How does a helical binder engage a surface where acidic side chains lie beside exposed aromatic rings and a nonpolar, proline-containing loop? Charged groups give up water reluctantly unless they find a partner, while nonpolar groups favor being covered. This is the problem posed by the molybdopterin synthase sulfur carrier subunit from leotiomyceta.

The target sequence is: MSTFQIHYFSSASAYTHKQTESLPAPLPLSALFDTLDARYPGIRARILASCGVSLGDEYVDVEADAERVIEAGDEVAIIPPVSSG

The starting design, a minibinder of 94 residues, is: SRAYRRAVREPFREFVRAVVGNLKRVEEIFPDSPERVERGQDLVRRIQEKGRAEIQAVLANAGLYGRDEVVRKLERIVRRSKRDFRRLIKALEQ

A model of the two together, with the target as the first chain:
């Protein structure tokens, strides 16, 4: 089964109760937040709206980089801002 | 050009890699203390914000520099950021 690895930091880790997990690949970057919200109800509005996202050692914007696809073996990081606990 | 775009991209990728790697390293240092992880990751994020702002400033003023100078400035910011991360990690491990 093709998967990518996602890592949740800080408040994102607290919300999901996980530091990391594997998710099915490929996944369009534009679908990432909805996919996460389906798994963790409320995460999009409460956590992801203020988070930075990295894909394969690059900061990405899920709207501006909507044509990007997360592929098998990729790593994604969810990086909340400093001041939010 | 492709050579220039690659030369600018690589320091930036190195920076992102360092940020994510050090966020993970804090979790390894404090495997049983979510409070210490959060505090340590906040410190990593402060170094990230400083470096990212400096990178942004260089890129915003790129028209004022030669292309090689832009690359050297980015490389310098990334090297300093990595030294700051190493210093932070060493302090957290004590």
């Amino acid at each position: 089964m093709s998967t990518f690895q996602i890592h949740y930091f800080s408040s994102a880790s607290a919300y999901t109760h996980k530091q990391t997990e594997s998710l099915p690949a490929p996944l369009p970057l534009s679908a990432l937040f909805d996919t996460l919200d389906a798994r963790y109800p409320g995460i999009r509005a409460r956590i992801l709206a203020s988070c930075g996202v990295s894909l394969g050692d690059e900061y990405v914007d899920v709207e501006a980089d909507a044509e990007r696809v997360i592929e098998a073996g990729d790593e994604v990081a969810i990086i909340p801002p400093v001041s939010s606990g | 050009s492709r050579a220039y775009r690659r030369a600018v991209r690589e320091p930036f990728r190195e920076f992102v890699r360092a940020v994510v790697g050090n966020l993970k390293r804090v979790e390894e240092i404090f495997p049983d203390s979510p409070e210490r992880v959060e505090r340590g990751q906040d410190l990593v994020r402060r170094i990230q914000e400083k470096g990212r702002a400096e990178i942004q400033a260089v890129l915003a003023n790129a028209g004022l520099y030669g292309r090689d100078e832009v690359v050297r400035k980015l490389e310098r910011i990334v090297r300093r950021s990595k030294r700051d991360f190493r210093r932070l990690i060493k302090a957290l491990e004590q």

Every structure and outcome here comes from computation, with nothing measured in an assay. In the starting complex, binder helix 1 runs from the target's D57, E58 and Y59 to its H7, F9 and E75. Helix 2 meets the target's S10, Y59 and the stretch from I79 to V82. Each trial edits the parent, meaning the best design so far, and an edit is carried forward only if it improves on that parent.

Would the R45→W variant bind the target better or worse than the parent? Far better, by prediction. On binder helix 2, R45 touches the target's I79, P81 and V82 and hydrogen-bonds to the backbone of its P80. Tryptophan keeps only the P81 and V82 contacts. Elsewhere, binder D42 gains a hydrogen bond to target S10 and a contact with target V82. Binder Q41 loses its bond to the S10 side chain, and binder V20 and E49 part from target A77 and V82, respectively.

A broad indole ring plausibly suits this nonpolar loop better than a charged group does, though the surrounding shifts may contribute. W45 is carried forward.

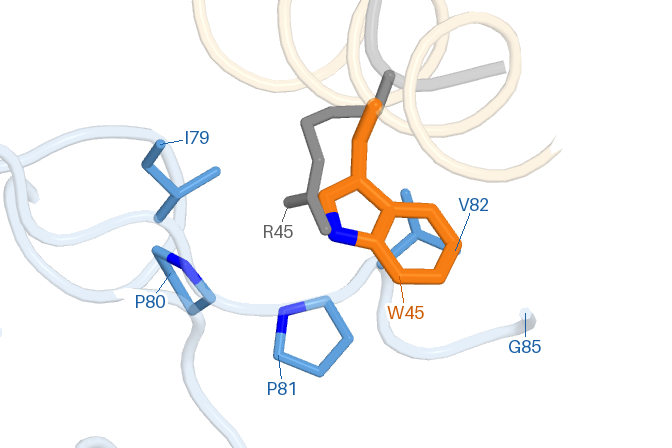
R45→W beside target I79, P80, P81 and V82, with the old side chain gray, the new one orange and target residues blue. The close-ups each come from a single predicted structure, whose polar contacts are dashed; the text counts only contacts that most of the models share.

What is the binding outcome of R17→N? Binding is predicted to be severely impaired. R17, on binder helix 1, lies against target D57 and forms a salt bridge with it. Asparagine is neutral and much shorter, so it probably forfeits that pairing, although the variant has no reliable bound structure to inspect.

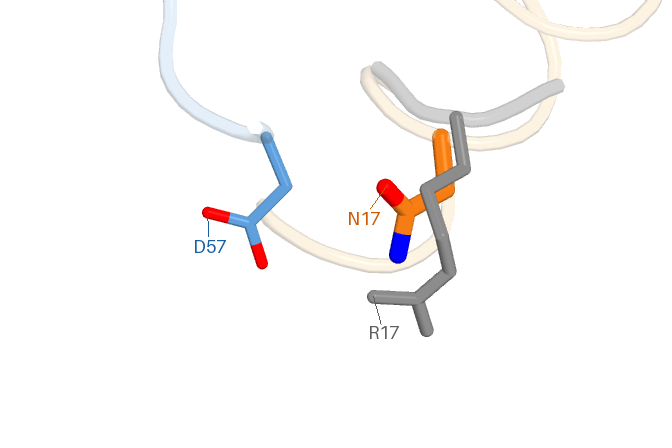
R17→N next to target D57.

How does R46→S change affinity for the target? It is expected to lower it sharply. R46, on binder helix 2, only grazes the target's V82, S84 and G85, and the serine variant cannot be placed with confidence. Such light contacts do not explain so large a loss. One possibility is that serine, a poor helix former, unsettles the helix right beside binder W45.

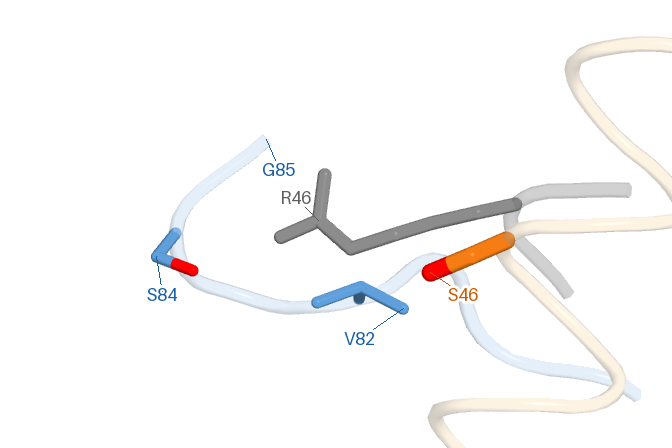
R46→S with target V82, S84 and G85.

Would the R9→H variant bind better or worse than the parent? Far worse, according to the computation. R9, early in binder helix 1, forms a salt bridge with target E58. Histidine has less reach and is mostly uncharged at neutral pH, so loss of the bridge is a likely cause. Where the variant would sit remains uncertain.

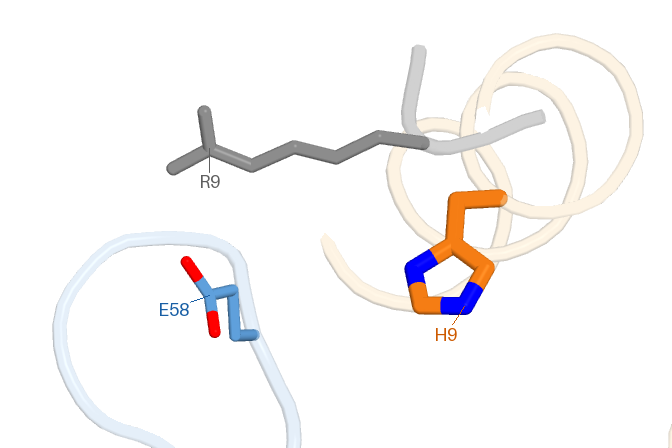
R9→H near target E58.

What becomes of binding with Q41→N? Modelled binding is greatly impaired. From binder helix 2, Q41 rests against target F9 and hydrogen-bonds to the backbone of target S10. Asparagine offers the same amide on a chain one carbon shorter. No dependable complex emerges, but the result suggests that the amide needs glutamine's length to reach its partner.

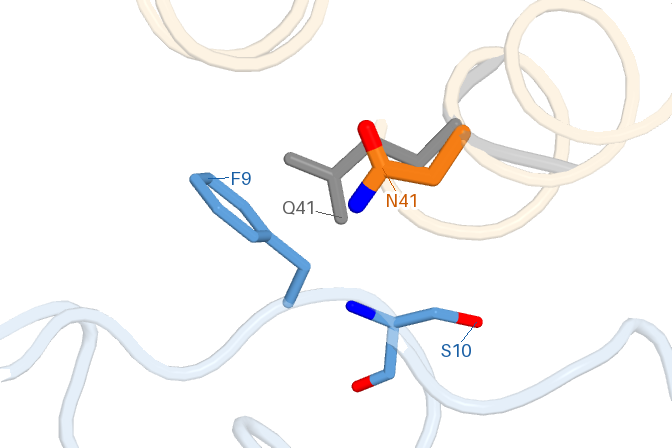
Q41→N laid onto the parent's pose, with target F9 and S10.

How does K24→Y affect affinity? Predicted affinity falls steeply. K24, on binder helix 1, does two jobs: it lies along the target's H7 and F9, and its charged tip pairs with target E75. Tyrosine could in principle meet the rings, but it cannot make the salt bridge and may be too broad for the space. Its own contacts are unresolved.

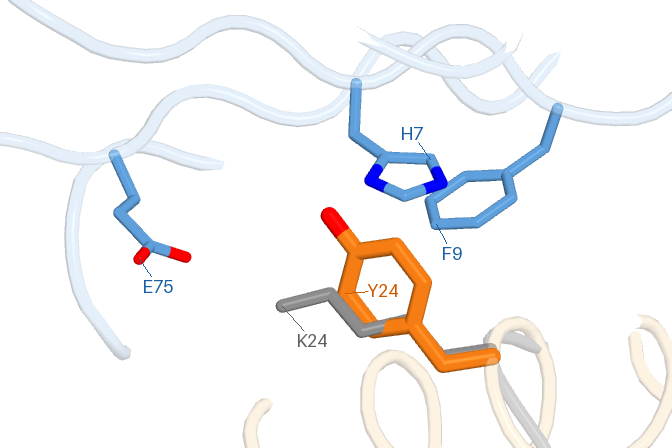
K24→Y superimposed on the parent's pose, with target H7, F9 and E75.

Would the V16→Y variant bind the target better or worse than the parent? Much worse, in the prediction. V16, on binder helix 1, nestles against the target's D57, E58 and Y59. The variant finds no convincing placement. A reasonable inference is that a ring cannot fit where the compact valine sits without pushing the helix away from its neighboring salt bridges.

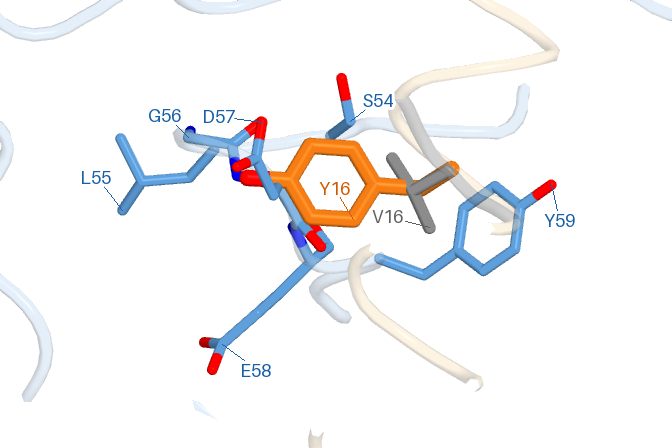
V16→Y laid onto the parent's pose, with target residues S54 through Y59.

What is the binding outcome of E27→Q? Computed binding is essentially unchanged. E27, on binder helix 1, touches target Q19, and glutamine keeps that contact while adding one with target F9. The negative charge appears dispensable, and the added contact brings no clear benefit. The parent keeps E27.

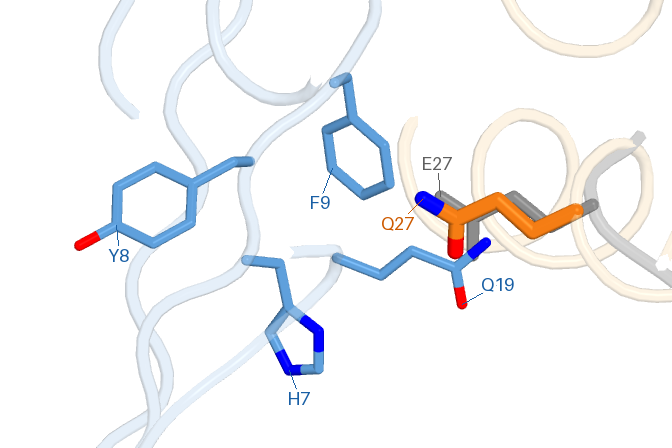
E27→Q among target H7, Y8, F9 and Q19.

How does F12→L change affinity for the target? It is predicted to raise it. F12, on binder helix 1, leans on target Y59, whereas leucine leaves that ring and only brushes target D57. The contacts do not account for the gain. Perhaps the smaller, helix-friendly leucine lets its neighbors settle more comfortably. L12 joins W45 in the parent.

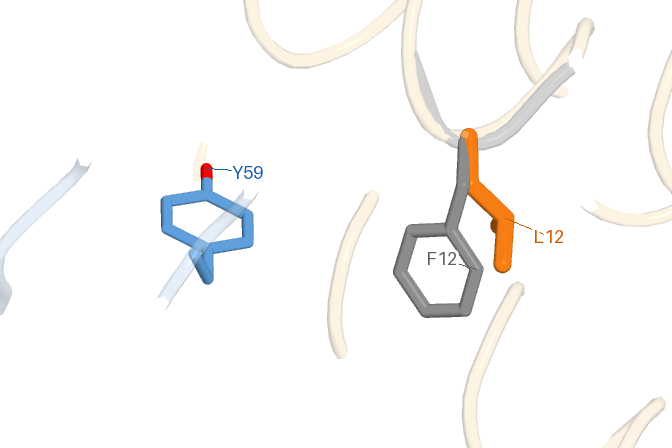
F12→L beside target Y59.

Would the Q48→N variant bind better or worse than this parent? Worse, as modelled. Q48, on binder helix 2, both hydrogen-bonds to target Y59 and lies against it. Asparagine preserves the hydrogen bond but loses the packing, which suggests that glutamine's extra carbon contributes by helping to cover the tyrosine.

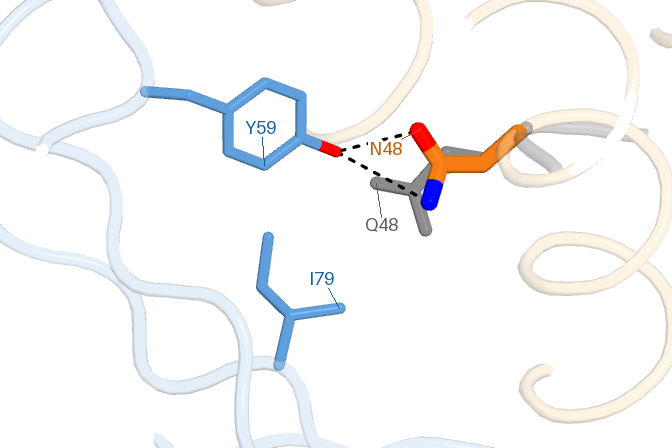
Q48→N with target Y59 and I79.

What happens to binding with R17→K? It is predicted to be heavily impaired. Lysine on binder helix 1 still touches target D57, but the salt bridge is gone, and a new contact between binder E27 and target F9 does not compensate. Taken with the asparagine result, this implies that the position needs the reach and forked head of arginine as well as its charge.

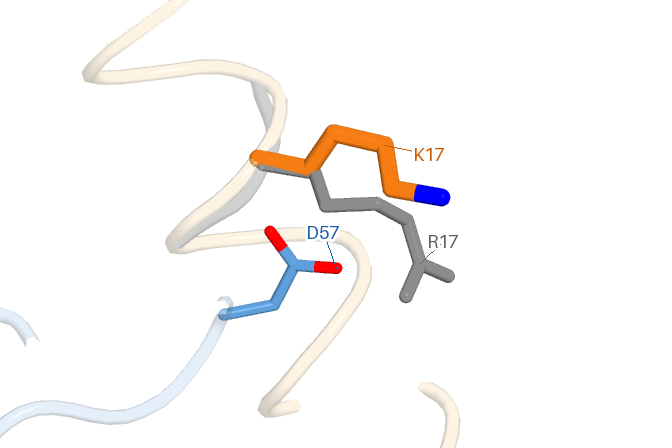
R17→K next to target D57.

How does K24→E alter affinity? Computed affinity drops greatly, and no trustworthy bound arrangement is found. The edit puts an acid where the helix 1 lysine paired with target E75 and covered target H7 and F9, probably turning attraction into repulsion. Tyrosine and glutamate both remove the positive charge, and both fare badly.

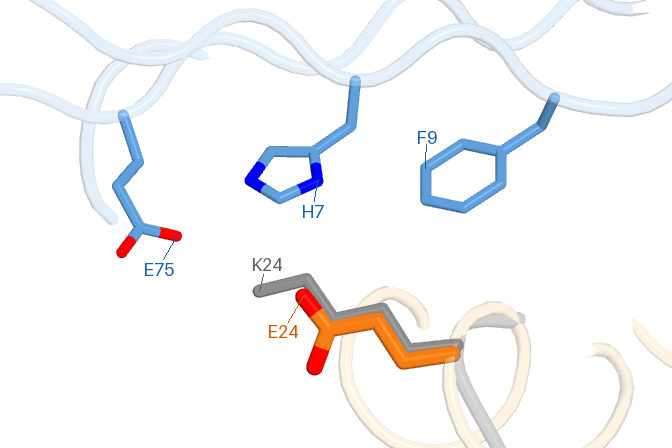
K24→E superimposed on the parent's pose, with target H7, F9 and E75.

Would the E27→K variant bind better or worse than the parent? The prediction is far worse. Lysine keeps the glutamate's contact with target Q19, adds target F9, and hydrogen-bonds to the backbone of target Y8 and Q19, while binder E38 loses touch with target S10. These contacts do not readily explain the drop. Since neutral glutamine is tolerated, the trouble may be a positive charge one helical turn from binder K24.

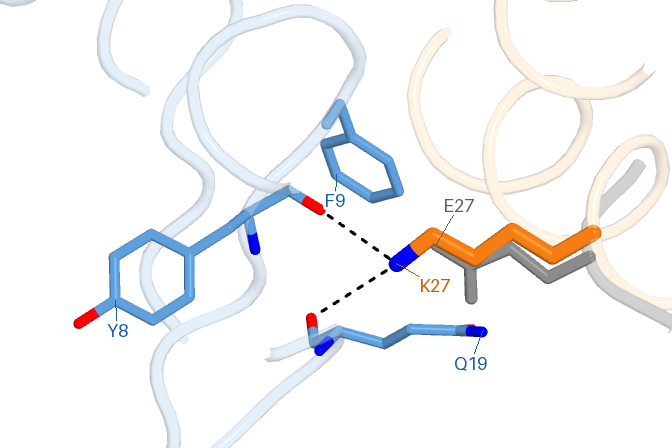
E27→K with target Y8, F9 and Q19.

What is the binding outcome of R52→F? Strongly impaired binding is expected. R52, on binder helix 2, lies against target Y59. Phenylalanine might seem a natural partner for that ring, yet the variant has no well-defined position on the target. Arginine's flexibility, or the attraction of its charge to an aromatic face, may be what is missing.

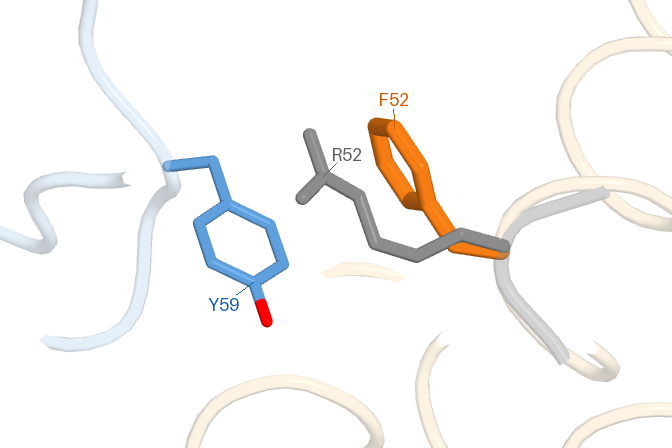
R52→F beside target Y59.

How does E27→Q change affinity now that the parent carries L12? It again leaves predicted affinity about the same. Glutamine touches target F9 in addition to Q19, and binder V20 regains its contact with target A77. As before, more contacts need not mean a better design, and E27 stays.

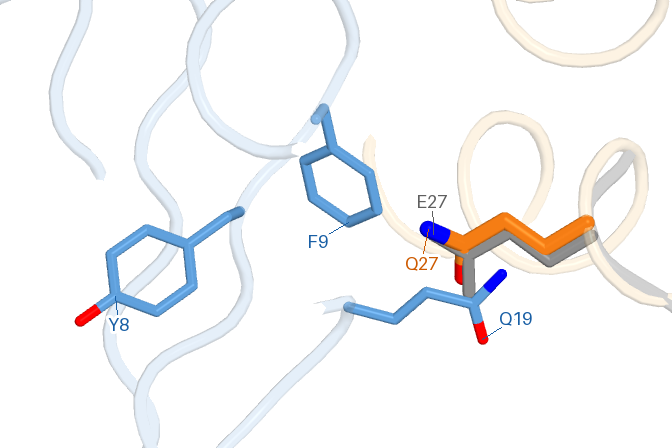
E27→Q near target Y8, F9 and Q19.

Would the Q41→M variant bind better or worse than the parent? Far worse, by computation. Methionine touches target F9 and S10 but lacks glutamine's hydrogen bond to the S10 backbone. Binder D42 also loses its hydrogen bond to that serine, binder E38 its contact with it, and binder F15 its contact with target Y59. New contacts from binder V20 to target A77 and from binder E27 to target F9 do not make up the difference. Asparagine has the amide without the length and methionine the length without the amide, so the position seems to need both.

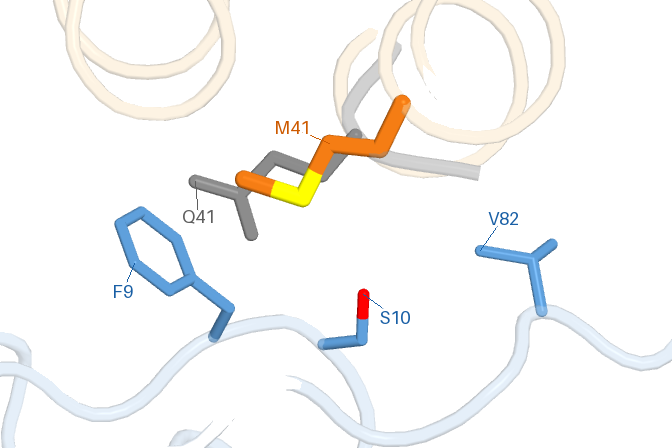
Q41→M with target F9, S10 and V82.

What does D42→E do to binding? Modelled binding is about unchanged. On binder helix 2, the longer acid keeps the contact with target V82 but drops the hydrogen bond to target S10. Binder E38 also leaves that serine, while binder E27 meets target F9. These links to S10 thus appear less important than the one from binder Q41. The parent retains D42.

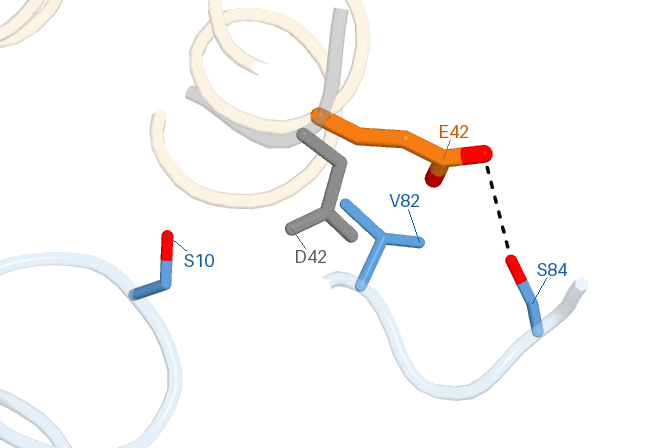
D42→E among target S10, V82 and S84.

How does R46→F change affinity for the target? It is expected to leave it much the same. In this parent, R46 on helix 2 rests against target V82, and phenylalanine does likewise. Charge therefore seems unnecessary here, and the earlier serine result may reflect lost bulk or a less stable helix. The edit is not carried forward.

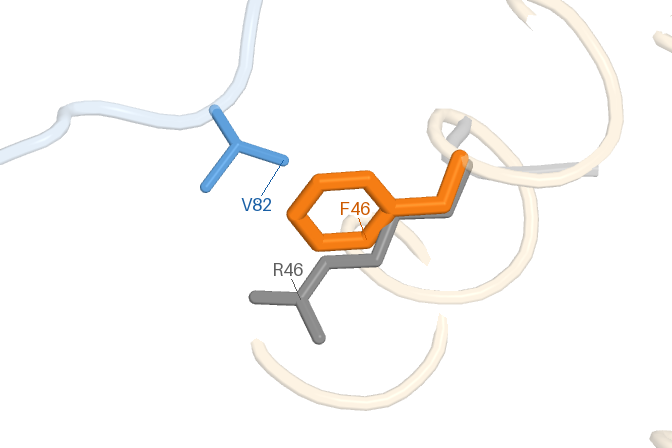
R46→F beside target V82.

The best design overall carries R45→W + F12→L and is predicted to bind far better than the start, with a confidently modelled interface. Its sequence is: SRAYRRAVREPLREFVRAVVGNLKRVEEIFPDSPERVERGQDLVWRIQEKGRAEIQAVLANAGLYGRDEVVRKLERIVRRSKRDFRRLIKALEQ

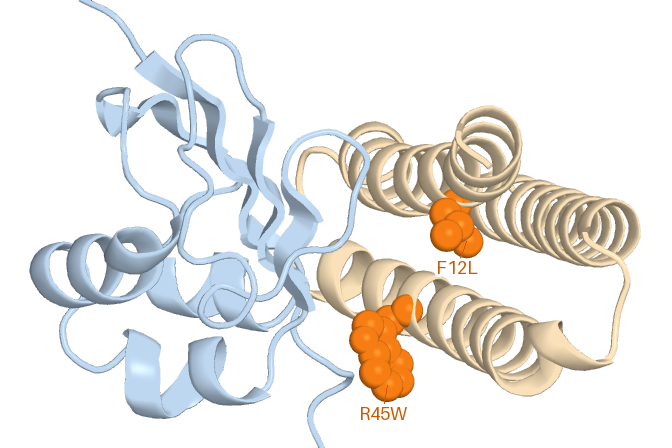
The whole final complex, with the target pale blue, the binder pale orange and the changed side chains, L12 and W45, as orange spheres.

The predictions favor a binder that meets the target's acids with long, positive side chains on helix 1: arginine at 17 for target D57 and lysine at 24 for target E75. Arginine is also preferred to histidine at 9, although its bridge to target E58 is absent from the final complex. Binder R13 pairs with target D57 and E58, and binder F15, V20 and L23 supply nonpolar contacts, but no trial tests these positions. Compact valine suits position 16, and leucine does better than phenylalanine at 12.

On helix 2, the predictions favor tryptophan at 45 against target P81 and V82, glutamine at 41 for the backbone of target S10, and glutamine at 48 with arginine at 52 around target Y59. There is some latitude elsewhere in the binder, with glutamate or glutamine at 27, either acid at 42, and arginine or phenylalanine at 46.

The changes to avoid, as computed, are shortening the binder's glutamines at 41 and 48, removing the amide at 41, placing aromatic rings at 16, 24 or 52, reversing the charge at 24 or 27, and shrinking 46 to serine. Even lysine for arginine at 17 is costly, which suggests that this target needs each polar group delivered at a suitable distance and angle.